# Side-chain replacements in a minibinder against a DUF503 protein

The target was a DUF503 domain-containing protein from Desulfovibrionaceae.

Target sequence: MSGTARITRHRPGGKAASATGSKRACRRMKRKHIHMTMFMAVLTVEFSLHGNDNLKAKRRVANSLKQKTRNKFNVAIAEAGTENSLSRLRLAVVSISNSEGHLRSRMDKCALMMEAVCPEEMVDSQVEIYAAD

Starting minibinder: SPLEEAVRTLELYAEVLRRQAERARRAGRRGRALEEEVRELFLILMDAHADPSMAAQRRVLERGYEELFLN

In silico complex, binder last:
Amino acid sequence: MSGTARITRHRPGGKAASATGSKRACRRMKRKHIHMTMFMAVLTVEFSLHGNDNLKAKRRVANSLKQKTRNKFNVAIAEAGTENSLSRLRLAVVSISNSEGHLRSRMDKCALMMEAVCPEEMVDSQVEIYAAD
Amino acid sequence: SPLEEAVRTLELYAEVLRRQAERARRAGRRGRALEEEVRELFLILMDAHADPSMAAQRRVLERGYEELFLN
Repeated sequence: MSGTARITRHRPGGKAASATGSKRACRRMKRKHIHMTMFMAVLTVEFSLHGNDNLKAKRRVANSLKQKTRNKFNVAIAEAGTENSLSRLRLAVVSISNSEGHLRSRMDKCALMMEAVCPEEMVDSQVEIYAAD
Repeated sequence: SPLEEAVRTLELYAEVLRRQAERARRAGRRGRALEEEVRELFLILMDAHADPSMAAQRRVLERGYEELFLN
């Protein structure tokens, strides 16, 4: 029961990996107020804006990525942890679904699209998945 | 209604995060890192819904955050 559906973080290297845990947890009981397991995925990507010292230029890159990502995927997105840097941009993309496989596919496609449309170098990409049960 | 569906989506986010915070708290000291991750995810989600037109959705997240971390 416990379960620690512990999500294992993938190493940096620009590739997301995921784990989740296990949890095949549900095998007993259920019935009516059927408990559907919900999963929440967090994709974190980081770009290097080599040589940039212009806040307006960083904002332009960030806003373009956020807009393109929201337009194509049903996800929430915000900068995470690089607000005080002019040369790094880390974005967190969050989504929820009752299908872990759909979430993994969505996060993978999202990372590929972001890398393809952004001229800056993606230096890290990581996915974690949390289960609600 | 699209607004109701959007609010429900944020309720699901908040529910998942609440359960993770409860799991972290049951683990005592070993759960401190997970609890901090949950706090940060609430802040990320609130920032992602900062536009004034999304105030109803953001309020769901703010309530969940307050209940867990600020009560």

All structures and binding effects described here came from computation rather than experiment.

## 1. Positions 34 and 43

The first round changed the binder's second helix, L to R at position 34 and L to F at position 43. L34 had rested against target Y130, whereas L43 had no stable partner. The double replacement was predicted to enhance affinity, and the variant became the template, the design on which further replacements were made.

The binder shifted, R34 only grazed Y130, and binder E37 lost its hydrogen bond to that tyrosine. F43 made no lasting contact, leaving the gain unexplained.

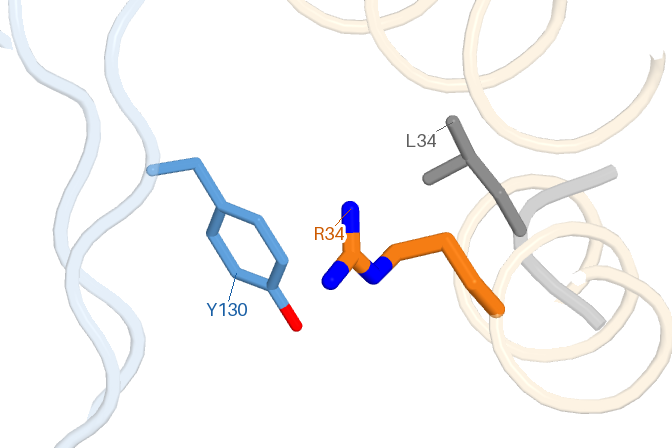
L to R at position 34 beside target Y130, with the old side chain gray, the new one orange and the target blue. Here and below, any dashes link polar atoms that lie close in one sampled model; the description keeps to bonds found in a majority of the models.

## 2. Positions 12 and 37

L to Y at position 12, in the first helix, accompanied E to Q at position 37. L12 had brushed target M38 and I96, and E37 lay near the similarly charged target E128. Judged against the template, the variant's predicted hold was far looser.

In a shifted pose, Y12 packed against M38 and I96, while Q37 skimmed target E128 and Y130. The larger ring may have displaced the binder, although neither replacement was tested alone.

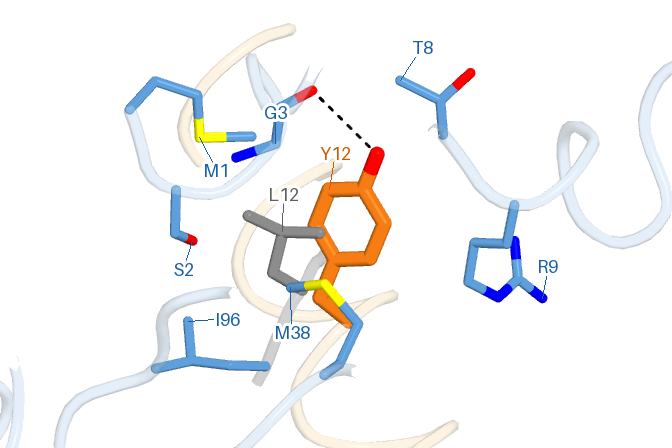
L to Y at position 12, with target M38 and I96.

## 3. Positions 8 and 12

This round combined R to E at position 8 with L to H at position 12. R8 had sat near the positive target K32, and L12 lightly touched target M38 and I96. The pair was predicted to make a looser binder than the template.

E8 found no steady partner, and H12 leaned on M38. The binder moved, and its Y13 lost a hydrogen bond to the target S95 backbone. Polar histidine may have suited this nonpolar patch poorly.

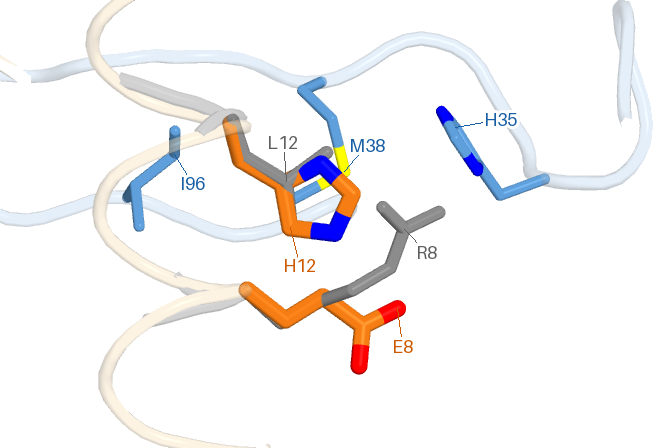
R to E at position 8 and L to H at position 12 near target H35, M38 and I96, with the old binder overlaid on the new pose.

## 4. Position 48

A to I at position 48 enlarged a second-helix residue that nestled against target A76 and I77. The replacement greatly reduced predicted affinity.

No reliable bound arrangement emerged. The helix probably approached the target strand closely enough to admit a methyl group but exclude a branched side chain.

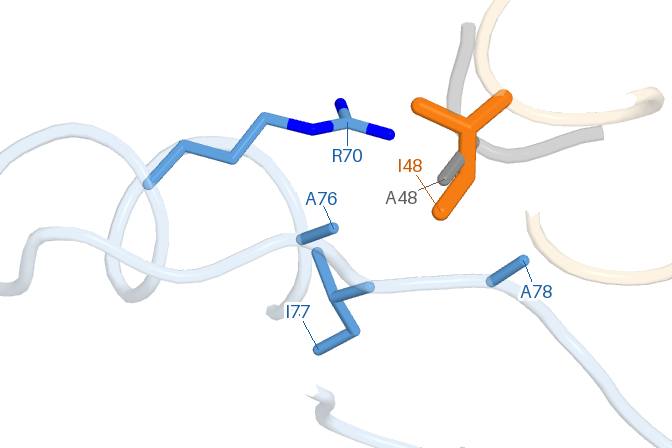
A to I at position 48, with target R70, A76, I77 and A78.

## 5. Positions 9 and 16

T to I at position 9 was paired with V to W at position 16. T9 had grazed target I96, and V16 lay against target A132. The variant's modelled hold was much looser than the template's.

The binder could not be placed with confidence. Tryptophan's bulk was a plausible cause, but its effect could not be separated from that of I9.

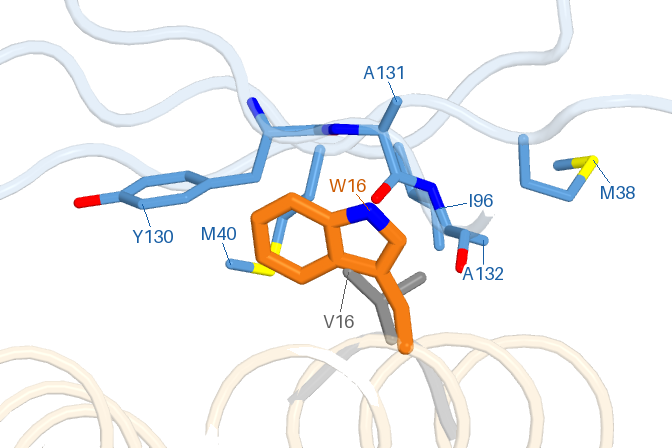
V to W at position 16 near target M38, M40 and A132, with the variant overlaid on the earlier pose.

## 6. Position 37

E to R at position 37 reversed the charge of a second-helix residue lying close to target E128. The replacement was predicted to make a tighter binder, and this variant became the template.

The pose adjusted, and R37 formed a salt bridge with E128. Exchanging repulsion for attraction most likely accounted for the gain.

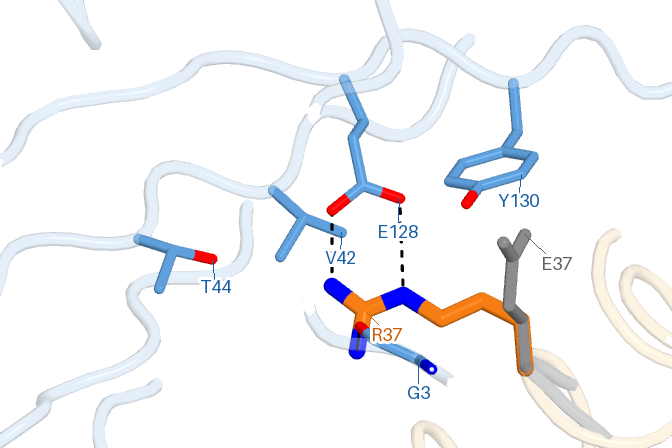
E to R at position 37 near target E128 and Y130, with the old binder overlaid on the new pose.

## 7. Positions 13 and 19

This round made Y to I at position 13 and R to V at position 19. Y13 had contacted target M40, V94, S95 and I96, hydrogen bonding to the V94 and S95 backbone. R19 had touched target A132, bonded to the target I34 backbone and formed a salt bridge with target D133. Together the replacements were roughly neutral for predicted affinity.

I13 retained only I96, and V19 only A132. The contacts did not explain why losing those polar interactions cost so little, and the template was kept.

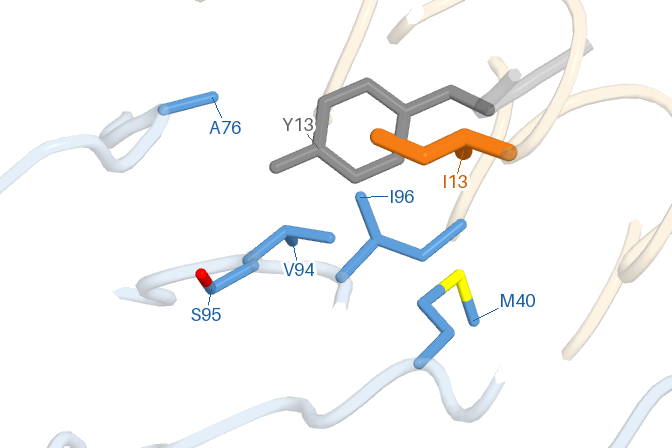
Y to I at position 13, with target M40, V94, S95 and I96.

## 8. Positions 19 and 47

R to L at position 19 came with D to L at position 47. R19 had engaged target I34, A132 and D133, while D47 lay near the acidic target E83. Against the template, the computed hold was far looser.

The model gave no dependable pose. Because valine had been tolerated at position 19 in round 7, loss of the arginine alone seemed an insufficient explanation.

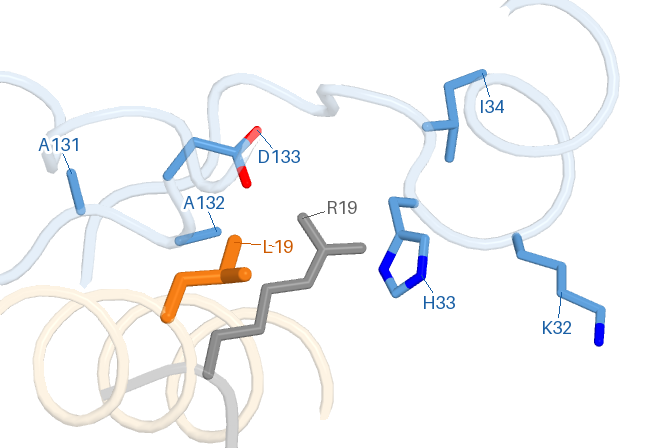
R to L at position 19 near target I34, A132 and D133, with the variant overlaid on the earlier pose.

## 9. Positions 48 and 49

A to F at position 48 was joined by H to L at position 49. A48 had sat against target A76 and I77, with H49 just reaching A76. The pair was predicted to make a much looser binder.

The complex was too uncertain to assign contacts. Crowding at position 48 was again the likely cause, although L49 may have contributed.

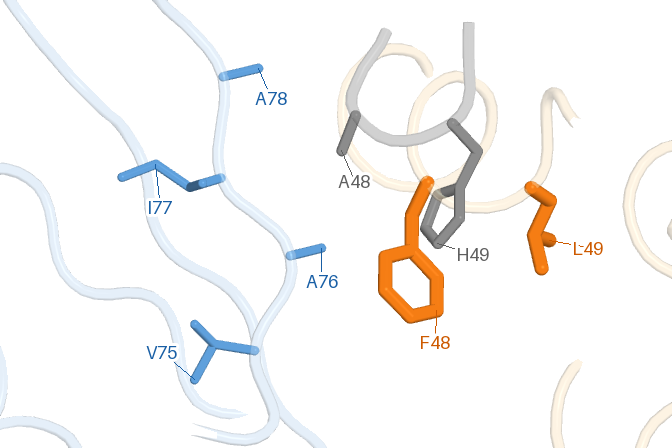
A to F at position 48 and H to L at position 49, with target V75 to A78.

## 10. Positions 10 and 34

This round introduced L to A at position 10 and the reversion R to L at position 34. Neither outgoing residue had contacted the target consistently. The replacements enhanced predicted affinity, and both entered the template.

A10 made no steady contact, and L34 brushed target Y130. As the pose shifted, binder R19 traded its salt bridge with target D133 for a hydrogen bond to the target A132 backbone, and binder Y13 lost its bond to target S95. These exchanges offered no clear reason for the gain.

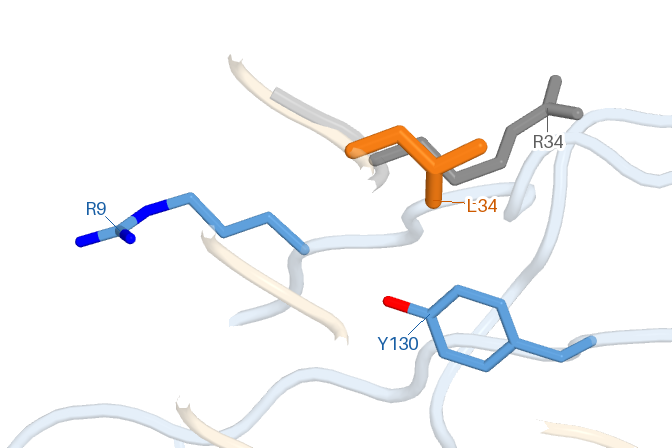
R to L at position 34, with target R9 and Y130.

## 11. Positions 20 and 34

Q to F at position 20 accompanied L to M at position 34. Q20 had packed against target Y130 and hydrogen bonded to the target A131 backbone, while L34 grazed Y130. Judged against the template, the predicted hold was looser.

F20 spread over target G3, Y130, A131 and A132, M34 met Y130, and binder R37 bonded to Y130. However, binder L12 and Y13 lost packing against target M38 and M40, respectively, and binder R19 lost its bond to A132. Added bulk near Y130 may have unsettled the first helix.

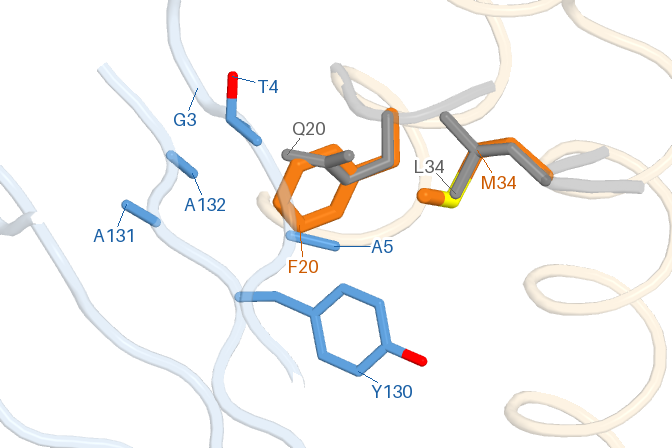
Q to F at position 20 and L to M at position 34, with target G3, Y130, A131 and A132.

## 12. Position 16

V to L at position 16 lengthened a side chain resting on target M40 and A132. The binder was predicted to be neither tighter nor looser, so the template stood.

In a shifted pose, L16 additionally reached target F39, and binder E15 met target I34. Binder L12 lost its packing against target M38, and binder R19 its bond to A132, so gains and losses plausibly cancelled.

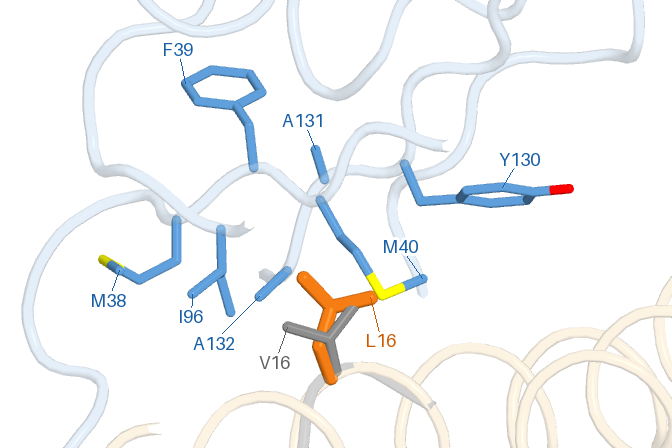
V to L at position 16 near target F39, M40 and A132, with the old binder overlaid on the new pose.

## 13. Positions 23 and 48

R to Y at position 23 was combined with A to K at position 48. R23 had skimmed target S2, and A48 fitted against target A76 and I77. The replacements sharply reduced computed affinity.

No credible pose was found. Lysine, like isoleucine and phenylalanine, was probably too large for position 48, though a contribution from Y23 remained possible.

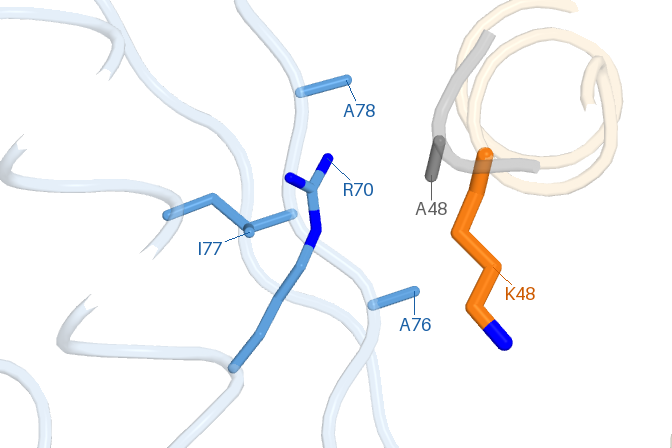
A to K at position 48, with target R70, A76, I77 and A78.

## 14. Positions 13 and 45

This round made Y to N at position 13 and L to W at position 45. Both original residues had contacted target V94, with Y13 also bonding to its backbone and touching target M40, S95 and I96. The variant's expected hold was far looser than the template's.

Its placement was unresolved. Asparagine may have lacked the nonpolar surface shared by tyrosine and isoleucine, or tryptophan may have crowded V94.

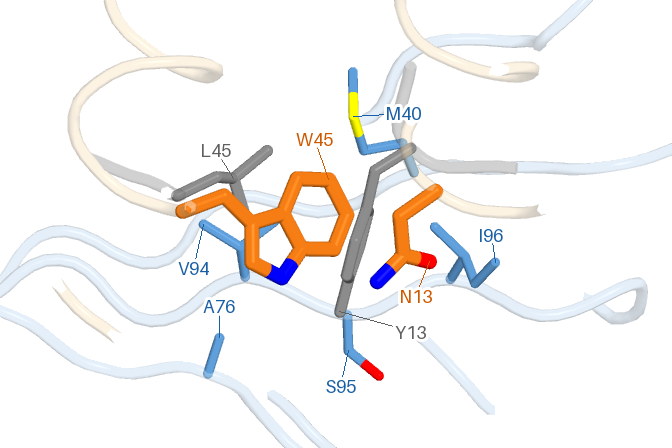
Y to N at position 13 and L to W at position 45, with target M40, V94, S95 and I96.

## 15. Positions 20 and 47

Q to L at position 20 came with D to K at position 47. Q20 had engaged target Y130 and the A131 backbone, and D47 lay against target A78. The pair left the binder neither tighter nor looser in the prediction and was not retained.

L20 touched target Y130 and A132 but could not keep glutamine's hydrogen bond. K47 kept A78, bonded to the target E79 backbone and formed a salt bridge with target E83. Packing was redistributed elsewhere, including binder L41 losing Y130, which may have offset these additions.

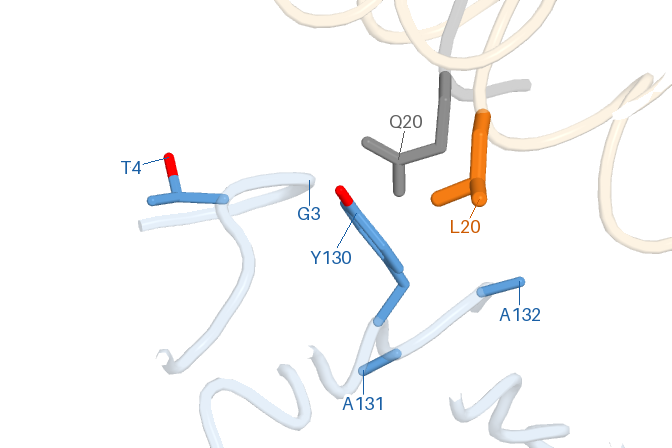
Q to L at position 20, with target Y130, A131 and A132.

## 16. Positions 23 and 37

R to Y at position 23 was paired with R to Y at position 37. R23 had brushed target S2, and R37 formed the salt bridge with target E128. The replacements reduced predicted affinity.

Y23 had no stable partner, while Y37 hydrogen bonded to E128 and packed against it and target Y130. Binder R19 lost its bond to target A132, and binder L41 its packing against Y130. A neutral hydrogen bond was possibly a poor substitute for the charge pair.

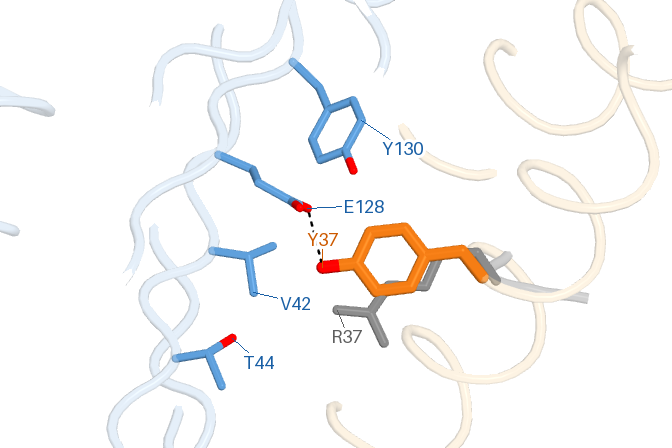
R to Y at position 37, with target V42, T44, E128 and Y130.

## What the predictions favored

The best design was the template from round 10, predicted to bind far better than the start and with a confidently modelled interface. It carried L to A at position 10, E to R at position 37 and L to F at position 43.

Final sequence: SPLEEAVRTAELYAEVLRRQAERARRAGRRGRALEERVRELFFILMDAHADPSMAAQRRVLERGYEELFLN

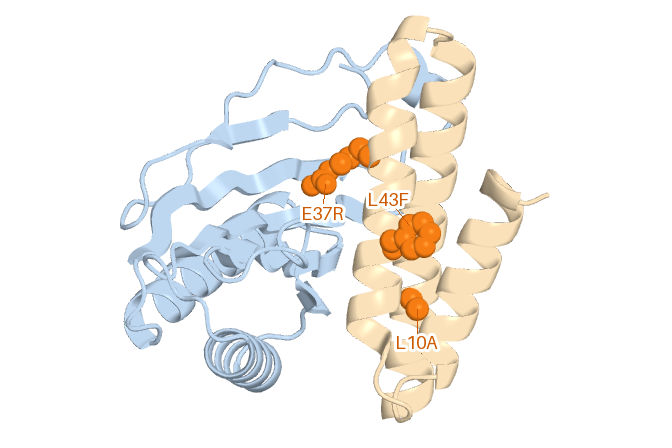
The final complex, with the target pale blue, the binder pale orange and side chains differing from the start as orange spheres.

The predictions favored two helices presenting a largely nonpolar face to the target's strands. On the first, L12, Y13, V16 and L17 covered the patch formed by target M38, M40, V94 and I96, while R19 and Q20 hydrogen bonded to the target backbone at A132 and A131. On the second, the aliphatic L41, I44 and L45 covered target V42, Y130, A80, A92 and V94.

The clearest preferences, each supported by a single replacement, were positively charged arginine at position 37, opposite target E128, and small alanine at position 48, against target A76 and I77. Leucine was tolerated at position 16, as were the binder pairs I13 with V19 and L20 with K47. The predictions disfavored bulk at position 48 and, less certainly because the replacements were paired, tryptophan at 16 or 45, asparagine at 13 and aromatic rings at 12 or 20.